Target, a TonB C-terminal domain-containing protein from Stenotrophomonas: MQRIDCLQAATPSEEAEEAVQKAAYVEAIRAQVLAQWVKPYTVHRGQLCPVMIHQAPGGHVIQFKVEAPCEFEAEGMNSLERAVLASSPLPYYGFEQVFSPRIRLRFLAE

Starting binder, a nanobody: QVQLVESGGGLVQAGGSLRLSCAASGSNSNILYMGWYRQAPGKQRELVAAIIPGGAIFYADSVKGRFTLSRDNAKNTVYLQMNSLKPEDTAVYYCNVKSRKSYWGQGTQVTVSS

Backbone model:
């Protein structure tokens, strides 16, 4: 029977710092994509579209997927994809400790 | 290079209030978050409060409801309003700016007497 060593738990301050860094990371990605997004007329205020972005270390976008349910029509979905690809490489430096190869975002049309 | 100028520390009785400020200057256009840490003698530095560019604010559980972080984007300055201070809040408070690197102020002493 193999024994698994017990991992040392993070302190409350370390957990809070990680949460701040993760939130800053996700926001930096969203902001960069939104700066590239040319919203088509078919996307209306209040519509929500969840997406998943697959990326390599360094922030290089590999794949973009729209997740269900997405309230955008096809042109809206395509416009988000173009914005995500144009945003590559995504923010990476300074975020190495919270990097994730798969990022889920929700885009709310304003 | 980012320079941080802290002010507002001091000595105050328990139950009192202090307002800390931190002005960031220098060549850094990619601030990821700004905030405050503190370090009491013999303890590790701990996060007190932080704000990210989208405006979300995070507080340590020990200060939630008593401390308020705010930011003046035009001045690139953050403020920490500390109310209902307790002796346990006695520490050196450090301004922190995270970009590609972490930048730290020199620290300002906050002392809360019984």
């Amino acid at each position: 029977m193999q024994r698994i060593d017990c991992l040392q738990a993070a302190t409350p301050s370390e957990e809070a710092e990680e949460a701040v860094q993760k939130a800053a990371y996700v926001e930096a990605i969203r902001a960069q994509v939104l700066a590239q997004w040319v919203k088509p007329y078919t996307v209306h205020r209040g519509q929500l579209c969840p997406v998943m972005i697959h990326q390599a270390p360094g922030g290089h976008v590999i794949q973009f997927k729209v997740e269900a349910p997405c309230e955008f029509e096809a042109e809206g979905m395509n416009s988000l994809e173009r914005a995500v690809l144009a945003s590559s490489p995504l923010p990476y430096y300074g975020f190495e400790q919270v990097f994730s190869p798969r990022i889920r975002l929700r885009f709310l049309a304003e | 290079q980012v320079q941080l100028v802290e002010s507002g520390g001091g000595l105050v009785q328990a139950g009192g209030s202090l307002r800390l400020s931190c002005a960031a200057s220098g060549s850094n256009s990619n601030i990821l978050y700004m905030g405050w840490y503190r370090q009491a003698p013999g303890k590790q530095r701990e996060l007190v409060a932080a704000i990210i560019p989208g405006g979300a604010i995070f507080y340590a559980d020990s200060v939630k409801g008593r401390f308020t972080l705010s930011r003046d984007n035009a001045k690139n300055t953050v403020y920490l309003q500390m109310n209902s201070l307790k002796p346990e809040d006695t520490a050196v408070y450090y301004c922190n700016v995270k970009s590609r690197k972490s930048y730290w102020g020199q620290g300002t002493q906050v002392t809360v007497s019984s």

The site is a target helix running from Ser13 to Glu27, plus a loop around Phe95. The nanobody meets the helix with CDR1, CDR2 and framework residues Tyr37 and Leu47, while CDR1 also reaches the loop. Numbering is sequential, not by antibody convention. All structures and binding effects here are computed, and none has been tested experimentally. Each step changes the parent, the best binder so far.

Step 1 is Y33Q + G54E. Binder Tyr33 rests on target Val20 and Gln21, and Gly54 grazes Glu27. By the model, the variant is far less likely to bind, and it has no reliable pose. Losing the aromatic cover on Val20 could be responsible, as could placing an acid beside Glu27.

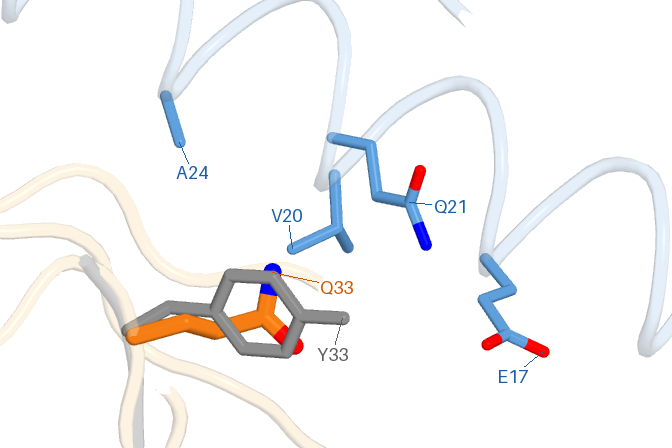
Y33Q overlaid on the parent's pose near target Val20 and Gln21, with the old side chain gray, the new one orange and target residues blue. These views use one predicted model apiece and draw its polar contacts as dashes; only those that persist from model to model count as bonds in the text.

Step 2 is L32Y + A56K + K98R. Leu32 lies against target Phe95, Ala56 has no lasting contact, and Lys98 brushes Gly94. The variant underperforms in silico. Tyr32 adds target Ala28 and Pro91, Arg98 reaches Gln21 and the Gly94 backbone, and Lys56 stays free. However, binder Tyr33 loses Gln21 and Leu47 loses Ser13 and Ala16, suggesting a costly shift along the helix.

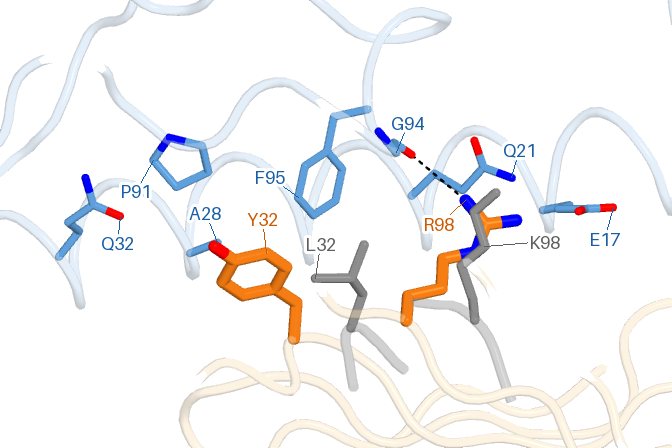
L32Y and K98R with target Gln21, Ala28, Pro91, Gly94 and Phe95.

Step 3, Y33D + K98D, replaces the ring on target Val20 and Gln21 and the lysine near Gly94. It is far inferior by the score, with no dependable placement. Two new acids may be unwelcome beside a helix bearing glutamates and nonpolar side chains.

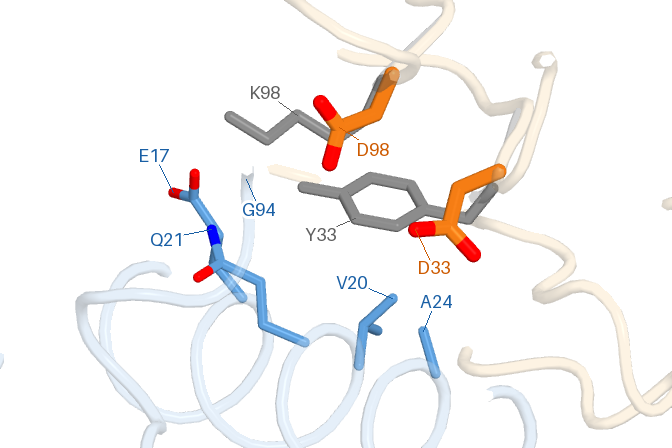
Y33D and K98D overlaid on the parent's pose near target Val20, Gln21 and Gly94.

Step 4 is L32R + G54A + K98R, at positions touching target Phe95 and, lightly, Glu27 and Gly94. It underperforms badly in silico. No trustworthy pose emerges, so the contacts cannot single out a cause.

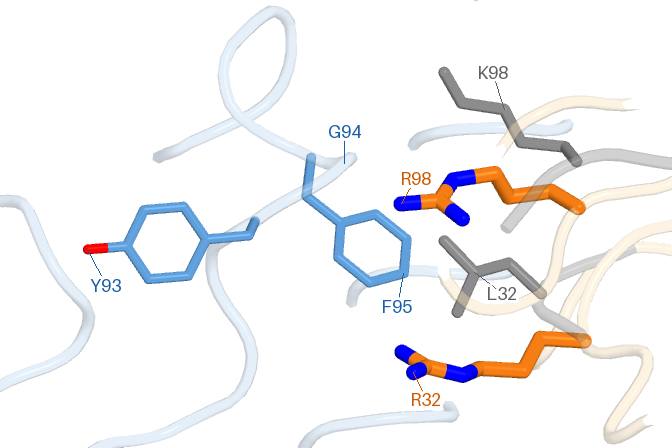
L32R and K98R overlaid on the parent's pose near target Tyr93, Gly94 and Phe95.

Step 5 is M34T + G54A. Met34 makes no regular target contact, and Gly54 only skims target Glu27. The model finds this variant more likely to bind, so it becomes the parent. Ala54 and Ile52 now press against Glu27, and binder Arg100 forms a salt bridge with target Glu96. The added methyl may fill a gap, though Thr34, still outside the interface, could help indirectly.

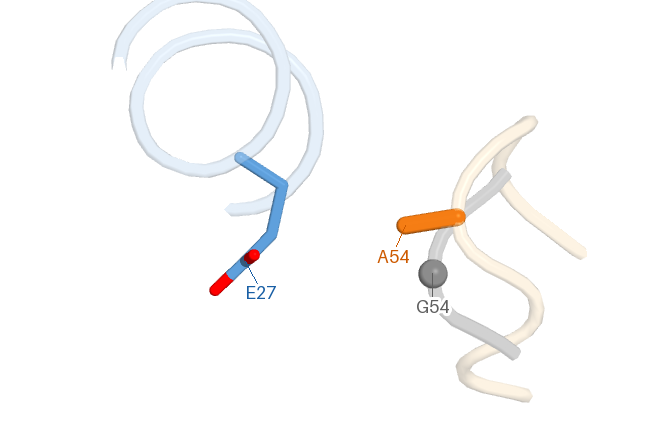
G54A beside target Glu27.

Step 6 is Y33H + I52F. Tyr33 covers target Val20 and Gln21, while Ile52 spans Ala23, Ala24 and Glu27. The pair is greatly inferior by the score, and its pose is uncertain. Histidine offers less nonpolar surface than tyrosine, and phenylalanine may be too bulky this close to the helix.

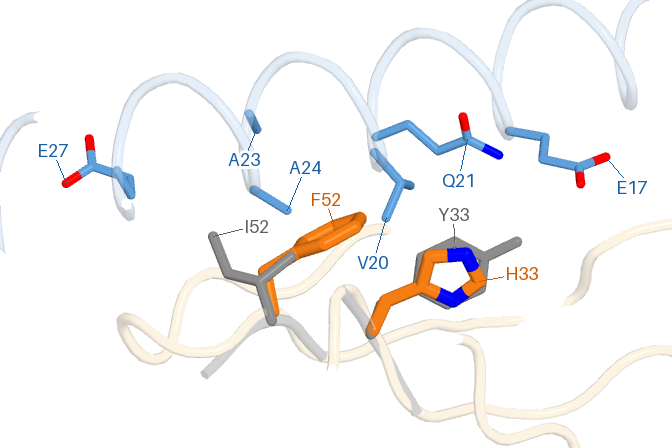
Y33H and I52F overlaid on the parent's pose along target Val20 to Glu27.

In step 7, I52E + R100I, the same isoleucine changes along with Arg100, which contacts target Tyr93 and pairs with Glu96. Binding is much less likely by the model, which cannot place the variant confidently. Glu52 would put a negative charge against two target alanines and Glu27, a plausible penalty.

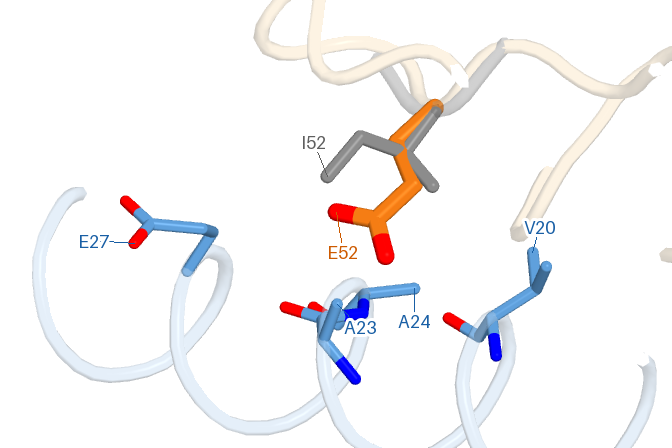
I52E overlaid on the parent's pose near target Ala23, Ala24 and Glu27.

Step 8 is I52V + K98R. Ile52 sits on target Ala23, Ala24 and Glu27, and Lys98 now lightly touches Gln21. The variant underperforms heavily in silico and lacks a convincing pose. Both changes are conservative, and the contacts leave the loss unexplained.

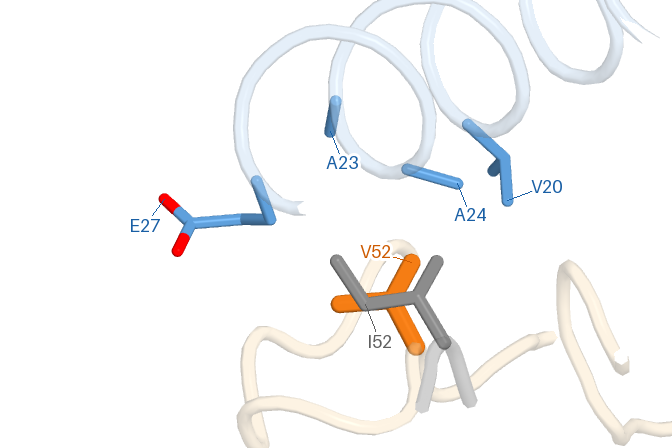
I52V with target Val20, Ala23, Ala24 and Glu27.

Step 9 is L32Y + I52T + R100I. The old residues contact, respectively, target Phe95, the Ala23 to Glu27 patch, and Tyr93 with Glu96. This variant is superior by the score and is carried forward. Tyr32 lies on Gly94 and Phe95 and hydrogen-bonds to the Tyr93 backbone, while Ile100 keeps Tyr93 without the salt bridge. Thr52 retains Ala24 and hydrogen-bonds to Glu27, as does the binder's Ala54 backbone. Supplying donors to that acid is a likely benefit, though the three changes share the credit.

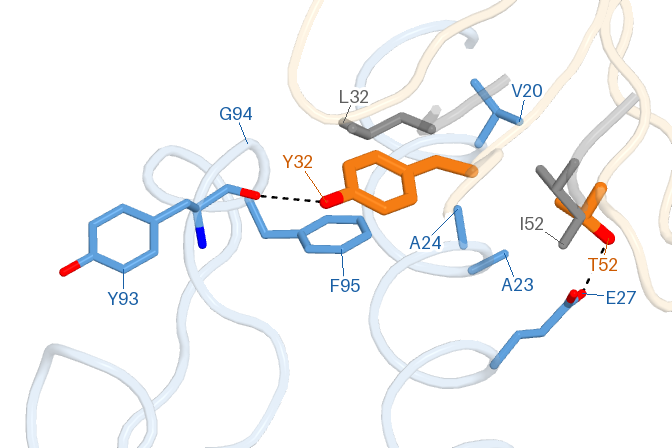
I52T and L32Y with target Ala24, Glu27 and Tyr93 to Phe95.

Step 10 is Y32L + F58Y. Tyr32 holds the target's Tyr93 to Phe95 loop, and Phe58 covers Ala19, Val20 and Ala23. By the model, binding becomes less likely. Leu32 touches Gln21, Ala24 and Phe95 but gives up the hydrogen bond. Tyr58 trades Ala19 and Ala23 for Ala16, perhaps because its hydroxyl suits this nonpolar patch poorly.

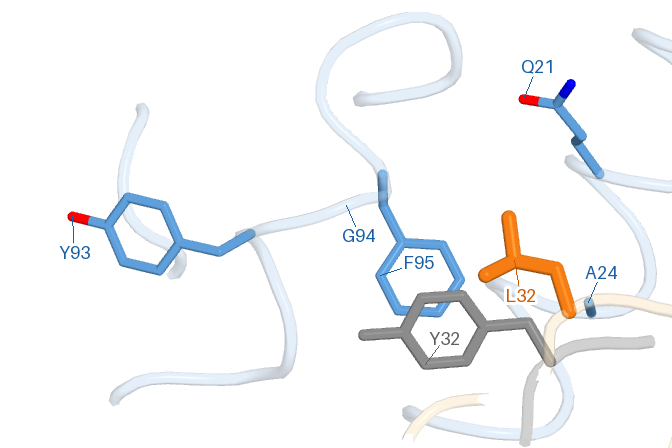
Y32L with target Gln21, Ala24 and Tyr93 to Phe95.

Step 11 is A50L + Y59M. Ala50 sits directly on target Val20, and Tyr59 just reaches Ala16. The score marks the variant as far inferior, and its docking is unreliable. There is probably too little room for leucine over Val20, although Met59 may also contribute.

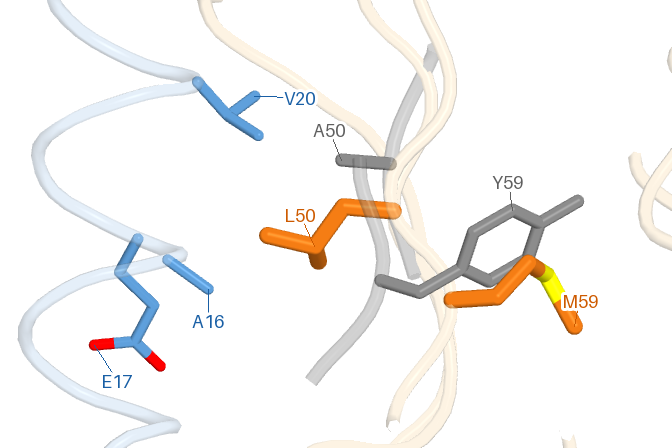
A50L and Y59M with target Ala16, Glu17 and Val20.

Step 12, Y33I + K98N, alters the contact with target Val20 and Gln21 and a glancing one with Gly94. It underperforms by a wide margin in silico, without a credible pose. If position 33 is the cause, hydrophobicity alone cannot replace the tyrosine ring.

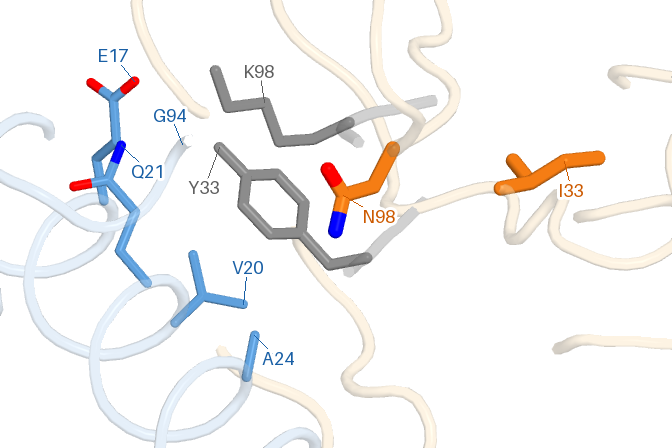
Y33I and K98N overlaid on the parent's pose near target Val20, Gln21 and Gly94.

Step 13 is Y33P + T52D. Tyr33 lies on target Val20 and Gln21, and Thr52 touches Ala24 and bonds to Glu27. The model rates the pair far less likely to bind and settles on no firm pose. Proline may distort CDR1, and aspartate would face Glu27 with a like charge instead of a donor.

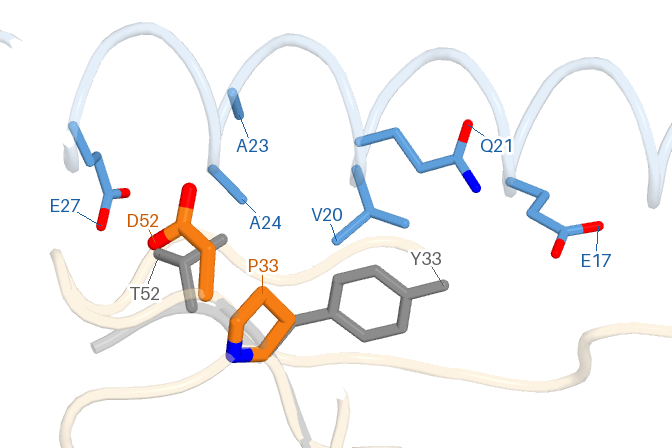
Y33P and T52D overlaid on the parent's pose along target Val20 to Glu27.

Step 14 is Y32R + Y59V. Tyr32 engages target Tyr93, Gly94 and Phe95, and Tyr59 grazes Ala16. The result is inferior by the score. Arg32 keeps the loop contacts and adds a hydrogen bond to the Gly94 backbone, but Val59 makes no contact and binder Tyr33 loses Gln21. The extra bond apparently does not repay the lost packing.

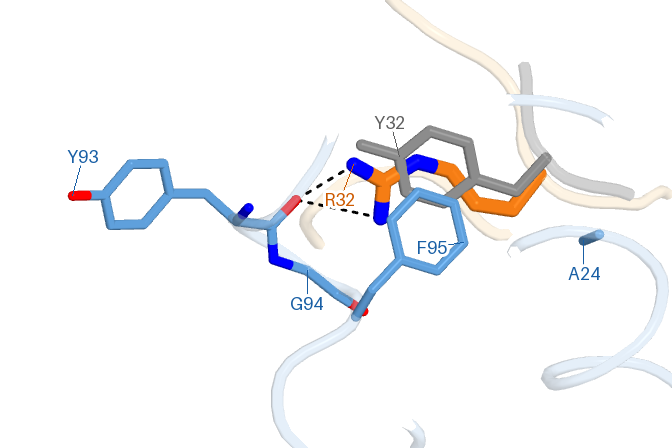
Y32R with target Ala24 and Tyr93 to Phe95.

Step 15 is N30L + Y32V. Asn30 has no persistent contact, while Tyr32 bonds to the target's Tyr93 backbone and rests on Gly94 and Phe95. The variant outperforms the parent in silico and replaces it. Leu30 and Val32 both meet Phe95, and Val32 also touches Gln21. Two aliphatic side chains around that ring seem to outweigh the lost hydrogen bond.

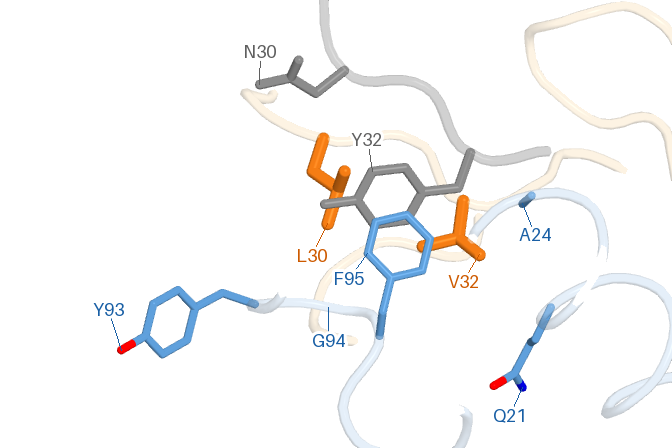
N30L and Y32V with target Gln21, Ala24 and Tyr93 to Phe95.

Step 16 is A56S + F58L. Ala56 is in marginal contact with target Glu27, and Phe58 covers Ala19, Val20 and Ala23. By the model this pair is more likely to bind, and it is kept. Ser56 hydrogen-bonds to Glu27, while the bond from the Ala54 backbone disappears. Leu58 fits over Ala16, Ala19 and Val20. Either the new hydroxyl or the more compact nonpolar side chain could explain the gain.

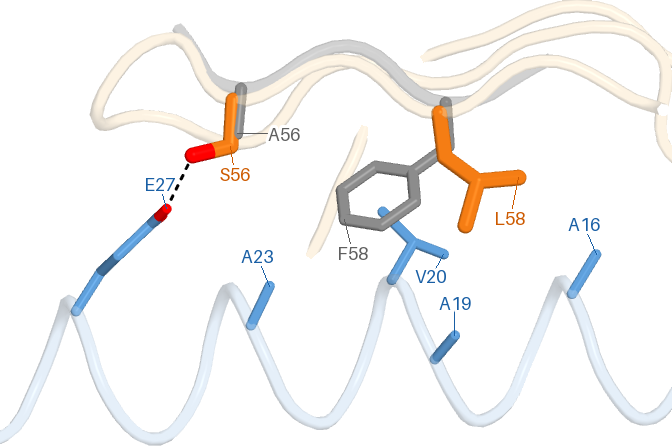
A56S and F58L with target Ala16, Ala19, Val20, Ala23 and Glu27.

Step 17, S56N + L58W, changes that serine bonded to target Glu27 and the leucine on Ala16, Ala19 and Val20. In silico, it underperforms. Asn56 still bonds to Glu27 and the Ala54 backbone bond returns, but Trp58 loses Ala19. As with Tyr58, a larger ring may sit poorly on this shallow patch.

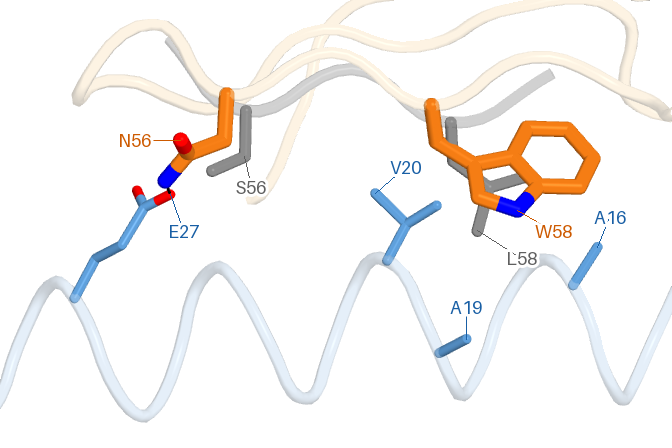
S56N and L58W with target Ala16, Ala19, Val20 and Glu27.

Step 18 is L30V + L58D. Leu30 leans on target Phe95, and Leu58 on Ala16, Ala19 and Val20. The variant is far inferior by the score and has no secure pose. Aspartate would bury a charge on nonpolar surface, and valine may fall short of Phe95.

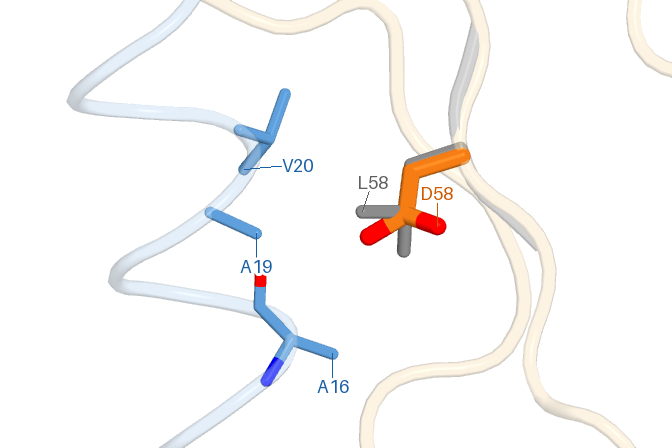
L58D overlaid on the parent's pose near target Ala16, Ala19 and Val20.

The best design comes from step 16 and carries N30L + L32V + M34T + I52T + G54A + A56S + F58L + R100I. By the model, it is far more likely to bind than the start, with a confidently predicted interface.

Final binder: QVQLVESGGGLVQAGGSLRLSCAASGSNSLIVYTGWYRQAPGKQRELVAAITPAGSILYADSVKGRFTLSRDNAKNTVYLQMNSLKPEDTAVYYCNVKSIKSYWGQGTQVTVSS

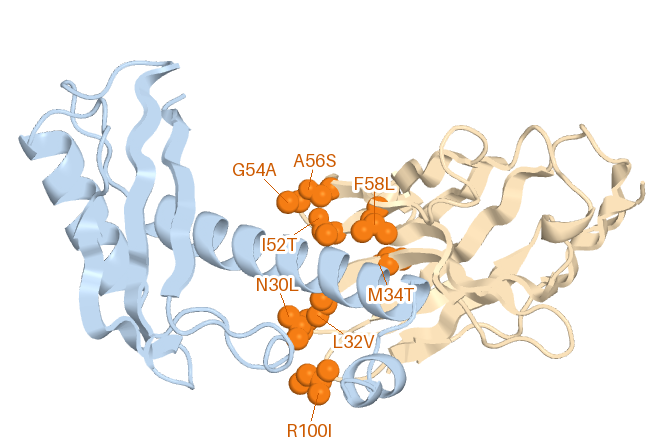
The final complex, with the target pale blue, the binder pale orange and side chains that differ from the start as orange spheres.

The predictions favor close nonpolar packing on the helix, with polar partners for its glutamates. Around target Val20, they favor binder Tyr33, a small Ala50 and an aliphatic Leu58 that also covers Ala16 and Ala19. Target Glu27 suits small hydroxyl donors, Thr52 and Ser56, with Ala54 alongside. Target Phe95 suits aliphatic Leu30 and Val32. Framework Tyr37 and Leu47, never changed, hydrogen-bond to target Glu17 and Ser13, respectively.

The predictions disfavor acids facing Glu27 or the nonpolar patch, bulk at binder positions 50 and 52, tyrosine or tryptophan at 58, and extra loop contacts gained at the expense of the helix. Every variant replacing binder Tyr33 or Lys98 also fares worse, so both are safer kept. Because changes always come in groups, these preferences remain inferences.